A binder to this site on a cupin domain-containing protein from Reichenbachiellaceae has to cover a chemically mixed surface, where an exposed strand edge and nonpolar side chains lie among basic residues and polar loops. The binder considered here is a nanobody. All structures and binding outcomes described are computed predictions, with no affinity measurement behind them.

Target sequence: MEVIRSIKSELIDSNRPIAKAIHKTDCGSTMCIGFNREMKLNEHVTHKPTTLLVLYGSIIYSEKAKTLQLDQLDQYKIPISMPHTVEAREDSMILLMQG

Starting nanobody sequence: QVQLVETGGGLVQAGGSLRLSCAASGRTFDIYAMAWFRQAPGTEREFVALITDRGSTNYADSVKGRFVISRDNDKNMAYLQMNSLKSEDTAIYYCGASEFIIDDGGDNEDLYPYWGQGTQVTVSS

Residues are numbered sequentially along each chain, without an antibody numbering scheme. In the starting model, the nanobody's CDR3 runs along target residues Pro17 to Ala21 and also reaches target Lys24, Gln98 and the loop from Asn42 to His47, while CDR1 and CDR2 meet target Arg16. Each variant is compared with the template, meaning the best design up to that point, initially the starting nanobody.

The Asp110→Arg variant is predicted to associate far less readily than the template. In CDR3, Asp110 rests against target Thr46 and hydrogen-bonds to target Gln98 and to both the backbone and side chain of His47. The arginine variant yields no reliable bound model, so its contacts are unknown, but a long cation seems a poor replacement for a compact hydrogen-bond acceptor.

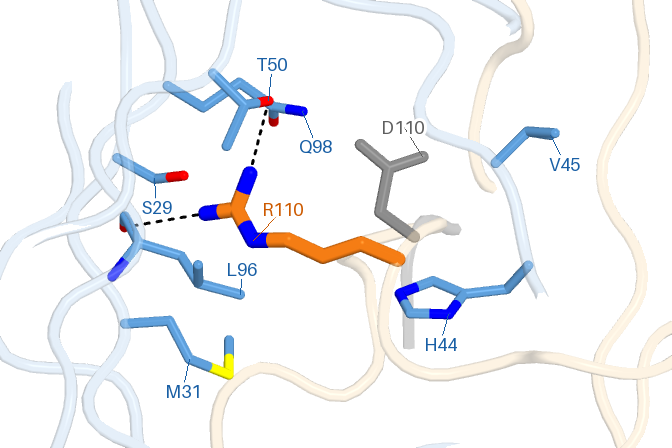
Asp110→Arg near target His44, Val45 and Gln98, with the old side chain in gray, the new one in orange and target residues in blue. Here and below, any dashes link polar atoms that lie close in one sampled model; only those that persist from model to model count as bonds in the text.

Ile101→Asn probably impairs binding, according to the prediction. This CDR3 isoleucine lies against target Arg16 and Ile18 while its backbone pairs with target Pro17 and Ala19. Asparagine retains only the Pro17 bond, and the nanobody also loses the packing of Ile31 on target Arg16 and the backbone bond from Asp104 to target Ala21. Nonpolar bulk here appears to hold the loop against the strand.

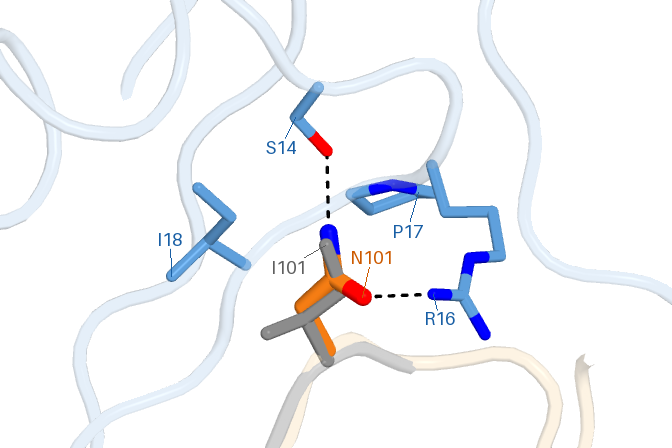
Ile101→Asn with target Ser14, Arg16, Pro17 and Ile18.

The modelled interaction between the target and the Ile101→Thr variant suffers. Threonine, β-branched like isoleucine, preserves the backbone pairing and the contact with target Ile18, but no longer packs against target Arg16. Branching alone thus seems insufficient without the larger hydrocarbon surface.

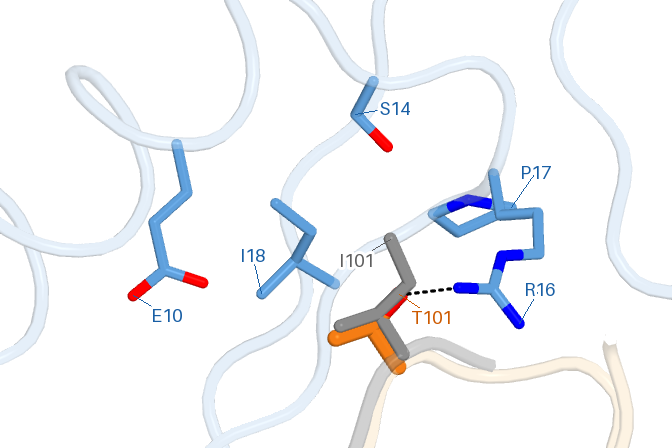
Ile101→Thr with target Arg16, Pro17 and Ile18.

Should Asn108→Leu be made, recognition of the target is expected to deteriorate sharply. The amide of this CDR3 asparagine hydrogen-bonds to target Gln98, which the similarly sized leucine side chain cannot do. No dependable complex emerges for the variant, so the lost bond is only a plausible cause.

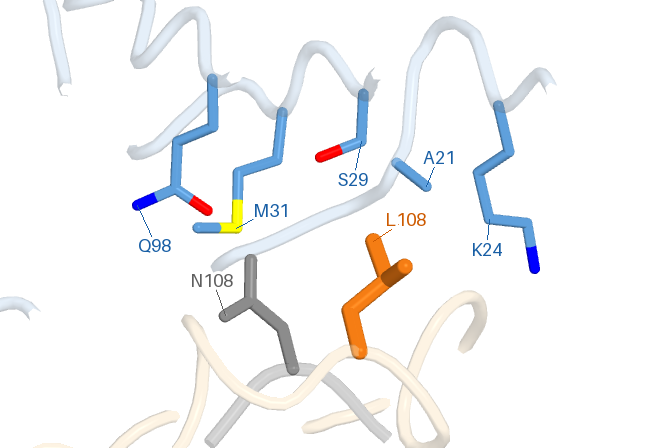
Asn108→Leu with target Lys24, Ser29, Met31 and Gln98.

The Asp110→Ser variant is computed to associate less readily than the template. Serine still hydrogen-bonds to target Gln98 but gives up Thr46 and His47, presumably because a short hydroxyl side chain cannot bridge these partners as the carboxylate does. A new backbone bond between nanobody Asp103 and target Ala19 does not make up the deficit.

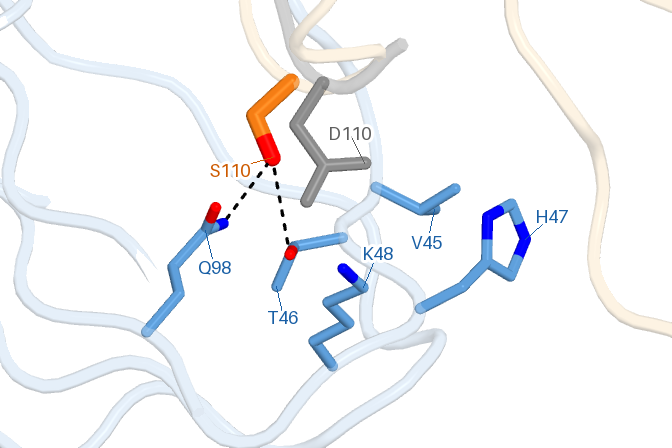
Asp110→Ser with target Thr46, His47 and Gln98.

Pro113→Ala is predicted to improve binding. Late in CDR3, the proline packs against target His44, whereas alanine only grazes Glu43 and His44. Further away, nanobody Asp103 gains a backbone bond to target Ala19. Removing the proline ring may let the loop settle better, although that bond also appears with Asp110→Ser and cannot by itself guarantee a gain. Ala113 is carried into the template.

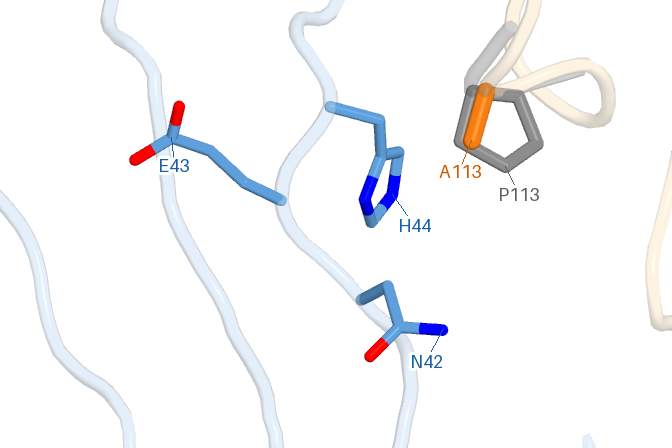
Pro113→Ala with target Asn42, Glu43 and His44.

The predicted interaction between the target and the Asp110→Asn variant suffers severely. Asparagine keeps the contact with target Thr46 but none of the hydrogen bonds to His47 or Gln98, even though neighboring nanobody Glu109 picks up a bond to target His47. Since the two side chains are nearly the same shape, the site probably depends on the negative charge or on having oxygen acceptors on both branches.

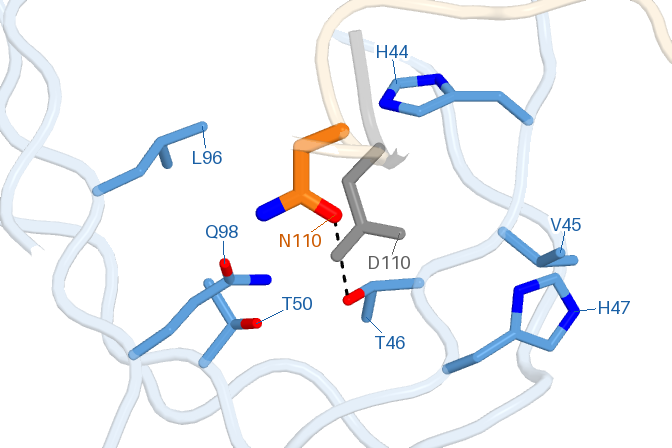
Asp110→Asn with target Thr46, His47 and Gln98.

Should Asp103→Glu be made, recognition of the target is expected to improve. This CDR3 aspartate packs against target Lys20 and bonds through its backbone to Ala19, close to the like charge of target Glu10. Glutamate keeps these contacts and adds packing against Glu10. The extra methylene may offer a better fit, even though the two acids remain close. Glu103 joins Ala113 in the template.

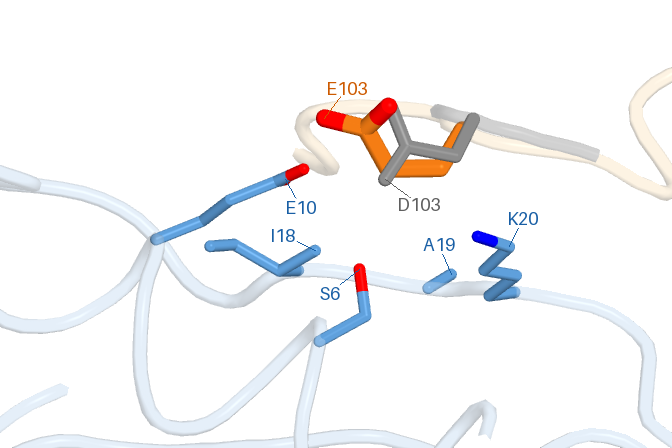
Asp103→Glu with target Glu10, Ala19 and Lys20.

The Gly105→Leu variant is predicted to associate much less readily than the template. Gly105, in mid-CDR3, makes only glancing contact with target Ala21, Lys24 and Met31. Leucine packs against target Ala19, Lys20, Ala21 and Met31, but nanobody Glu103 loses its contacts with target Glu10, Ala19 and Lys20. The new side chain apparently gains its place by displacing the adjacent part of the loop.

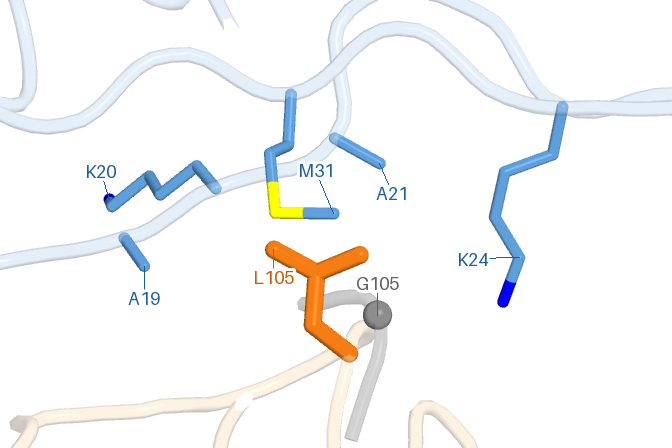
Gly105→Leu with target Ala19, Lys20, Ala21 and Met31.

Gly105→Ser is likely, on the computed evidence, to impair binding. Serine hydrogen-bonds to the backbone of target Ala19 and touches Lys20, and the backbone of nanobody Asp104 gains a bond to target Lys24. Glu103 nevertheless loses the same contacts as with leucine. That so small a side chain does this suggests that the loop needs the minimal size or the backbone freedom of glycine.

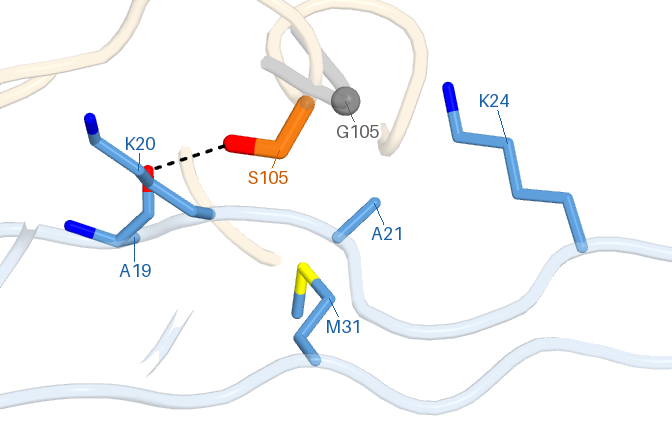
Gly105→Ser with target Ala19, Lys20 and Lys24.

The modelled interaction between the target and the Asp104→Tyr variant suffers greatly. In CDR3, Asp104 packs against target Lys20 and Ala21 and pairs with the Ala21 backbone. Tyrosine keeps that pairing and the Lys20 contact but loses the packing on Ala21. Nanobody Glu103 trades its contact with target Glu10 for a salt bridge to Lys20, and nanobody Leu111 leaves target Ala19. The bulky ring may shift the loop, and removing an acid near target lysines may add to the cost.

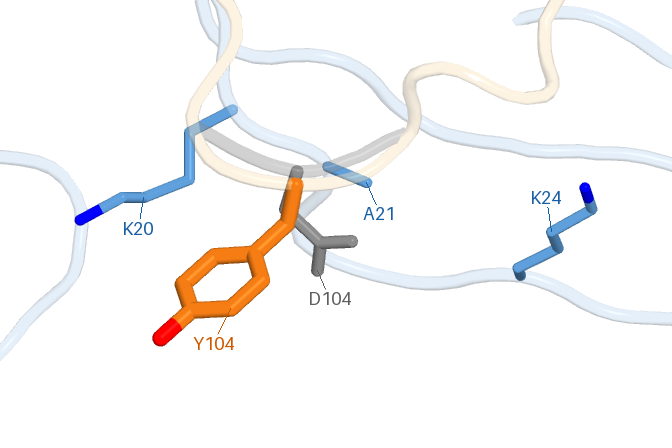
Asp104→Tyr with target Lys20, Ala21 and Lys24.

Should Glu103→Val be made, predicted recognition of the target continues essentially unaltered. Valine retains the backbone bond to target Ala19 and the packing against Lys20, while both the contact with target Glu10 and the nearby like charge disappear. These effects may cancel, and an acid seems dispensable here. The template keeps Glu103.

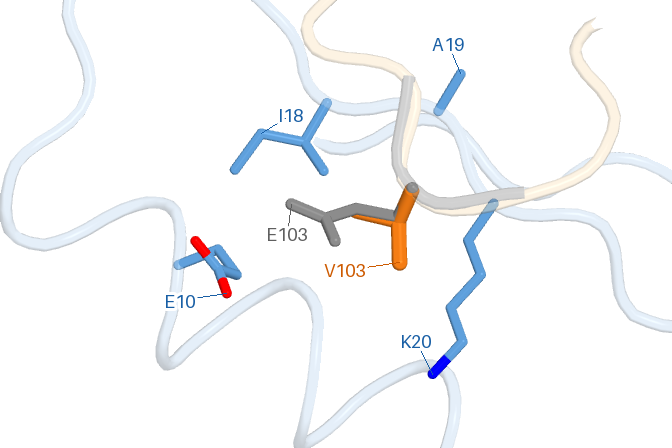
Glu103→Val with target Glu10, Ala19 and Lys20.

The Ile31→Val variant is expected to associate about as readily as the template. In CDR1, Ile31 packs against target Arg16 and hydrogen-bonds to it through the backbone. The shorter valine keeps only the hydrogen bond, which suggests that this packing contributes little. Ile31 is retained.

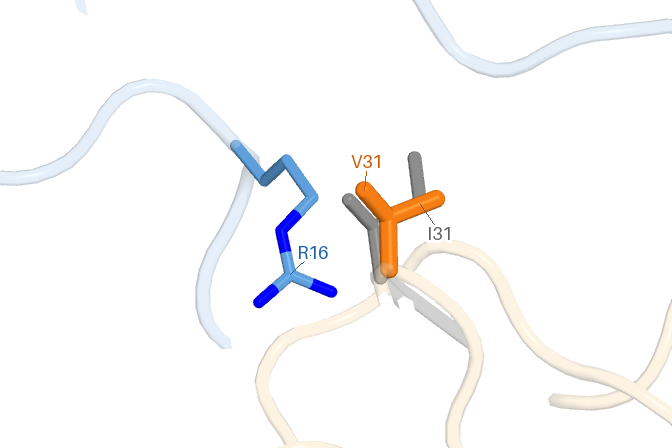
Ile31→Val with target Arg16.

Glu109→Thr is predicted to impair binding. This CDR3 glutamate lies against target His47, which threonine scarcely reaches. A long side chain seems useful for covering the imidazole ring, though this substitution cannot separate length from charge.

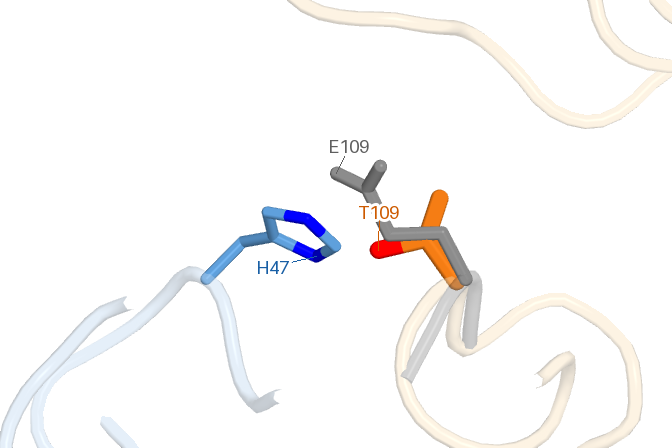
Glu109→Thr with target His47.

The computed interaction between the target and the Asp110→Ser variant, now built on the template containing Glu103 and Ala113, suffers. Serine again keeps only the bond to target Gln98, abandoning Thr46 and His47, while nanobody Ala113 moves against target His44. The preference for aspartate thus holds in both backgrounds.

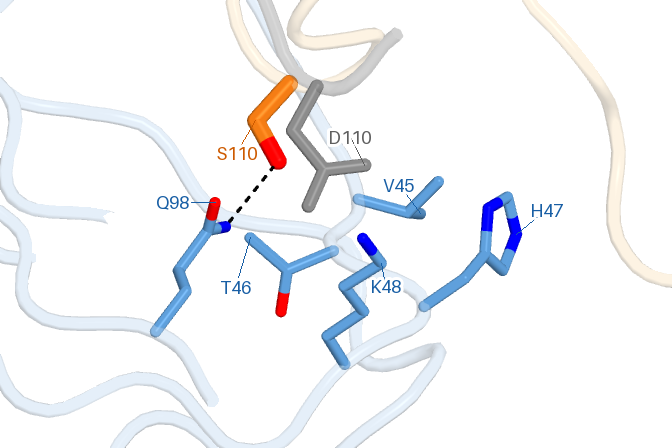
Asp110→Ser on the later template, with target Thr46, His47 and Gln98.

Should Gly105→Tyr be made, recognition of the target is predicted to deteriorate markedly. Where glycine hardly makes contact, tyrosine packs against target Ala21, Lys24, Ser29 and Met31 and hydrogen-bonds to Ser29. However, nanobody Glu103 loses target Glu10 and its backbone bond to Ala19, and nanobody Asp104 loses target Lys20. As with leucine and serine, the local gains seem to come at the expense of the loop's fit along the strand.

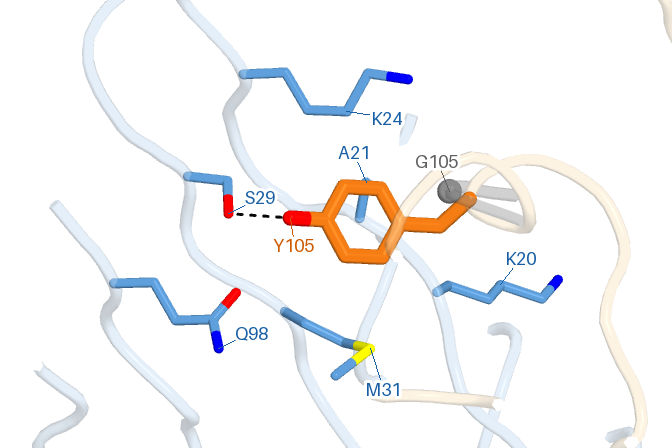
Gly105→Tyr with target Ala21, Lys24, Ser29 and Met31.

The Phe100→Met variant is predicted to associate more readily than the template. In CDR3, Phe100 sits on a nonpolar patch formed by target Pro17, Ala19, Ile33 and Leu41, whereas methionine packs only against Ile33 and Leu41. The contacts do not explain the gain, though a flexible thioether might fit with less strain than a rigid ring. Met100 enters the template.

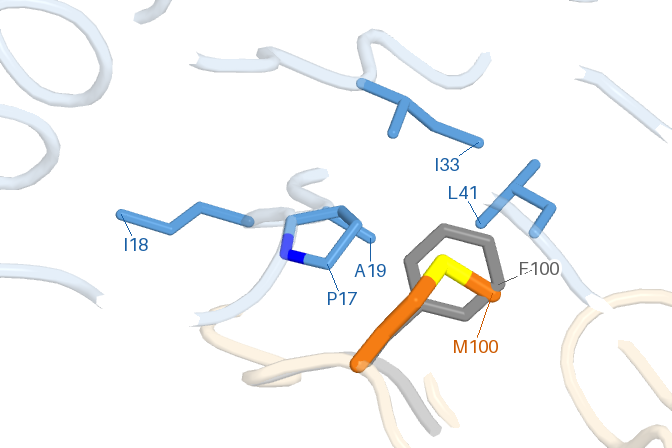
Phe100→Met with target Pro17, Ala19, Ile33 and Leu41.

Leu111→Pro probably impairs binding severely, judging by the model. Both residues touch target Met31 from CDR3, but with proline, nanobody Asn108 loses its bond to target Gln98 and nanobody Asp110 loses its bonds to target His47. New contacts, from Asn108 to target Met31 and a salt bridge from Glu103 to target Lys20, do not compensate. Proline restricts the backbone and lacks an amide hydrogen, so it may misalign the polar residues just before it.

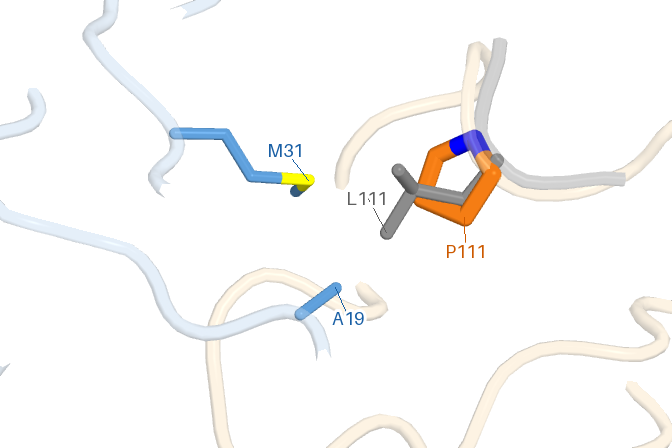
Leu111→Pro with target Ala19 and Met31.

The predicted interaction between the target and the Asp53→Leu variant is largely unaffected. In CDR2, Asp53 forms a salt bridge with target Arg16, whereas leucine makes no persistent contact. The arginine leaves nanobody Ile31 and instead meets Tyr32 and forms a salt bridge with Glu99, which also gains packing on target Leu41. This exchange of partners may explain the tolerance. The template keeps Asp53.

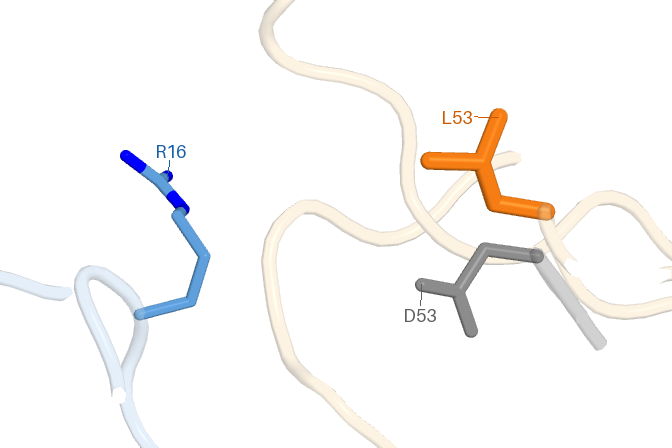
Asp53→Leu with target Arg16.

The best design overall is Phe100→Met/Asp103→Glu/Pro113→Ala. It is predicted to bind far better than the starting nanobody, and its interface is modelled with confidence.

Final nanobody sequence: QVQLVETGGGLVQAGGSLRLSCAASGRTFDIYAMAWFRQAPGTEREFVALITDRGSTNYADSVKGRFVISRDNDKNMAYLQMNSLKSEDTAIYYCGASEMIIEDGGDNEDLYAYWGQGTQVTVSS

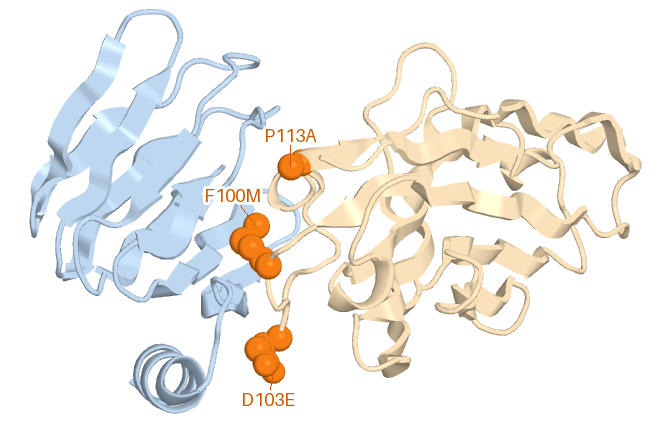
The final complex, with the target in pale blue, the nanobody in pale orange and the side chains that differ from the start as orange spheres.

The predictions favor a binder whose CDR3 pairs with the target backbone from Pro17 to Ala21 and anchors itself at target His47 and Gln98. Along the strand, they favor a sizeable nonpolar side chain at binder position 101, as in isoleucine, and methionine over phenylalanine at 100, against target Ile33 and Leu41. Glutamate or valine serves at 103, aspartate is preferred to tyrosine at 104, and glycine outperforms every replacement tried at 105. At the polar anchor, they favor the binder's Asp110 carboxylate, supported by the Asn108 amide and the long Glu109 side chain, with leucine over proline at 111 and alanine over proline at 113. Binder positions 31 and 53, beside target Arg16, appear more tolerant. The changes to avoid are smaller polar residues at 101, loss of the polar groups at 108 and 110, shortening at 109, proline at 111, and added bulk at 104 or 105, where side chains can disturb the contacts of their neighbors.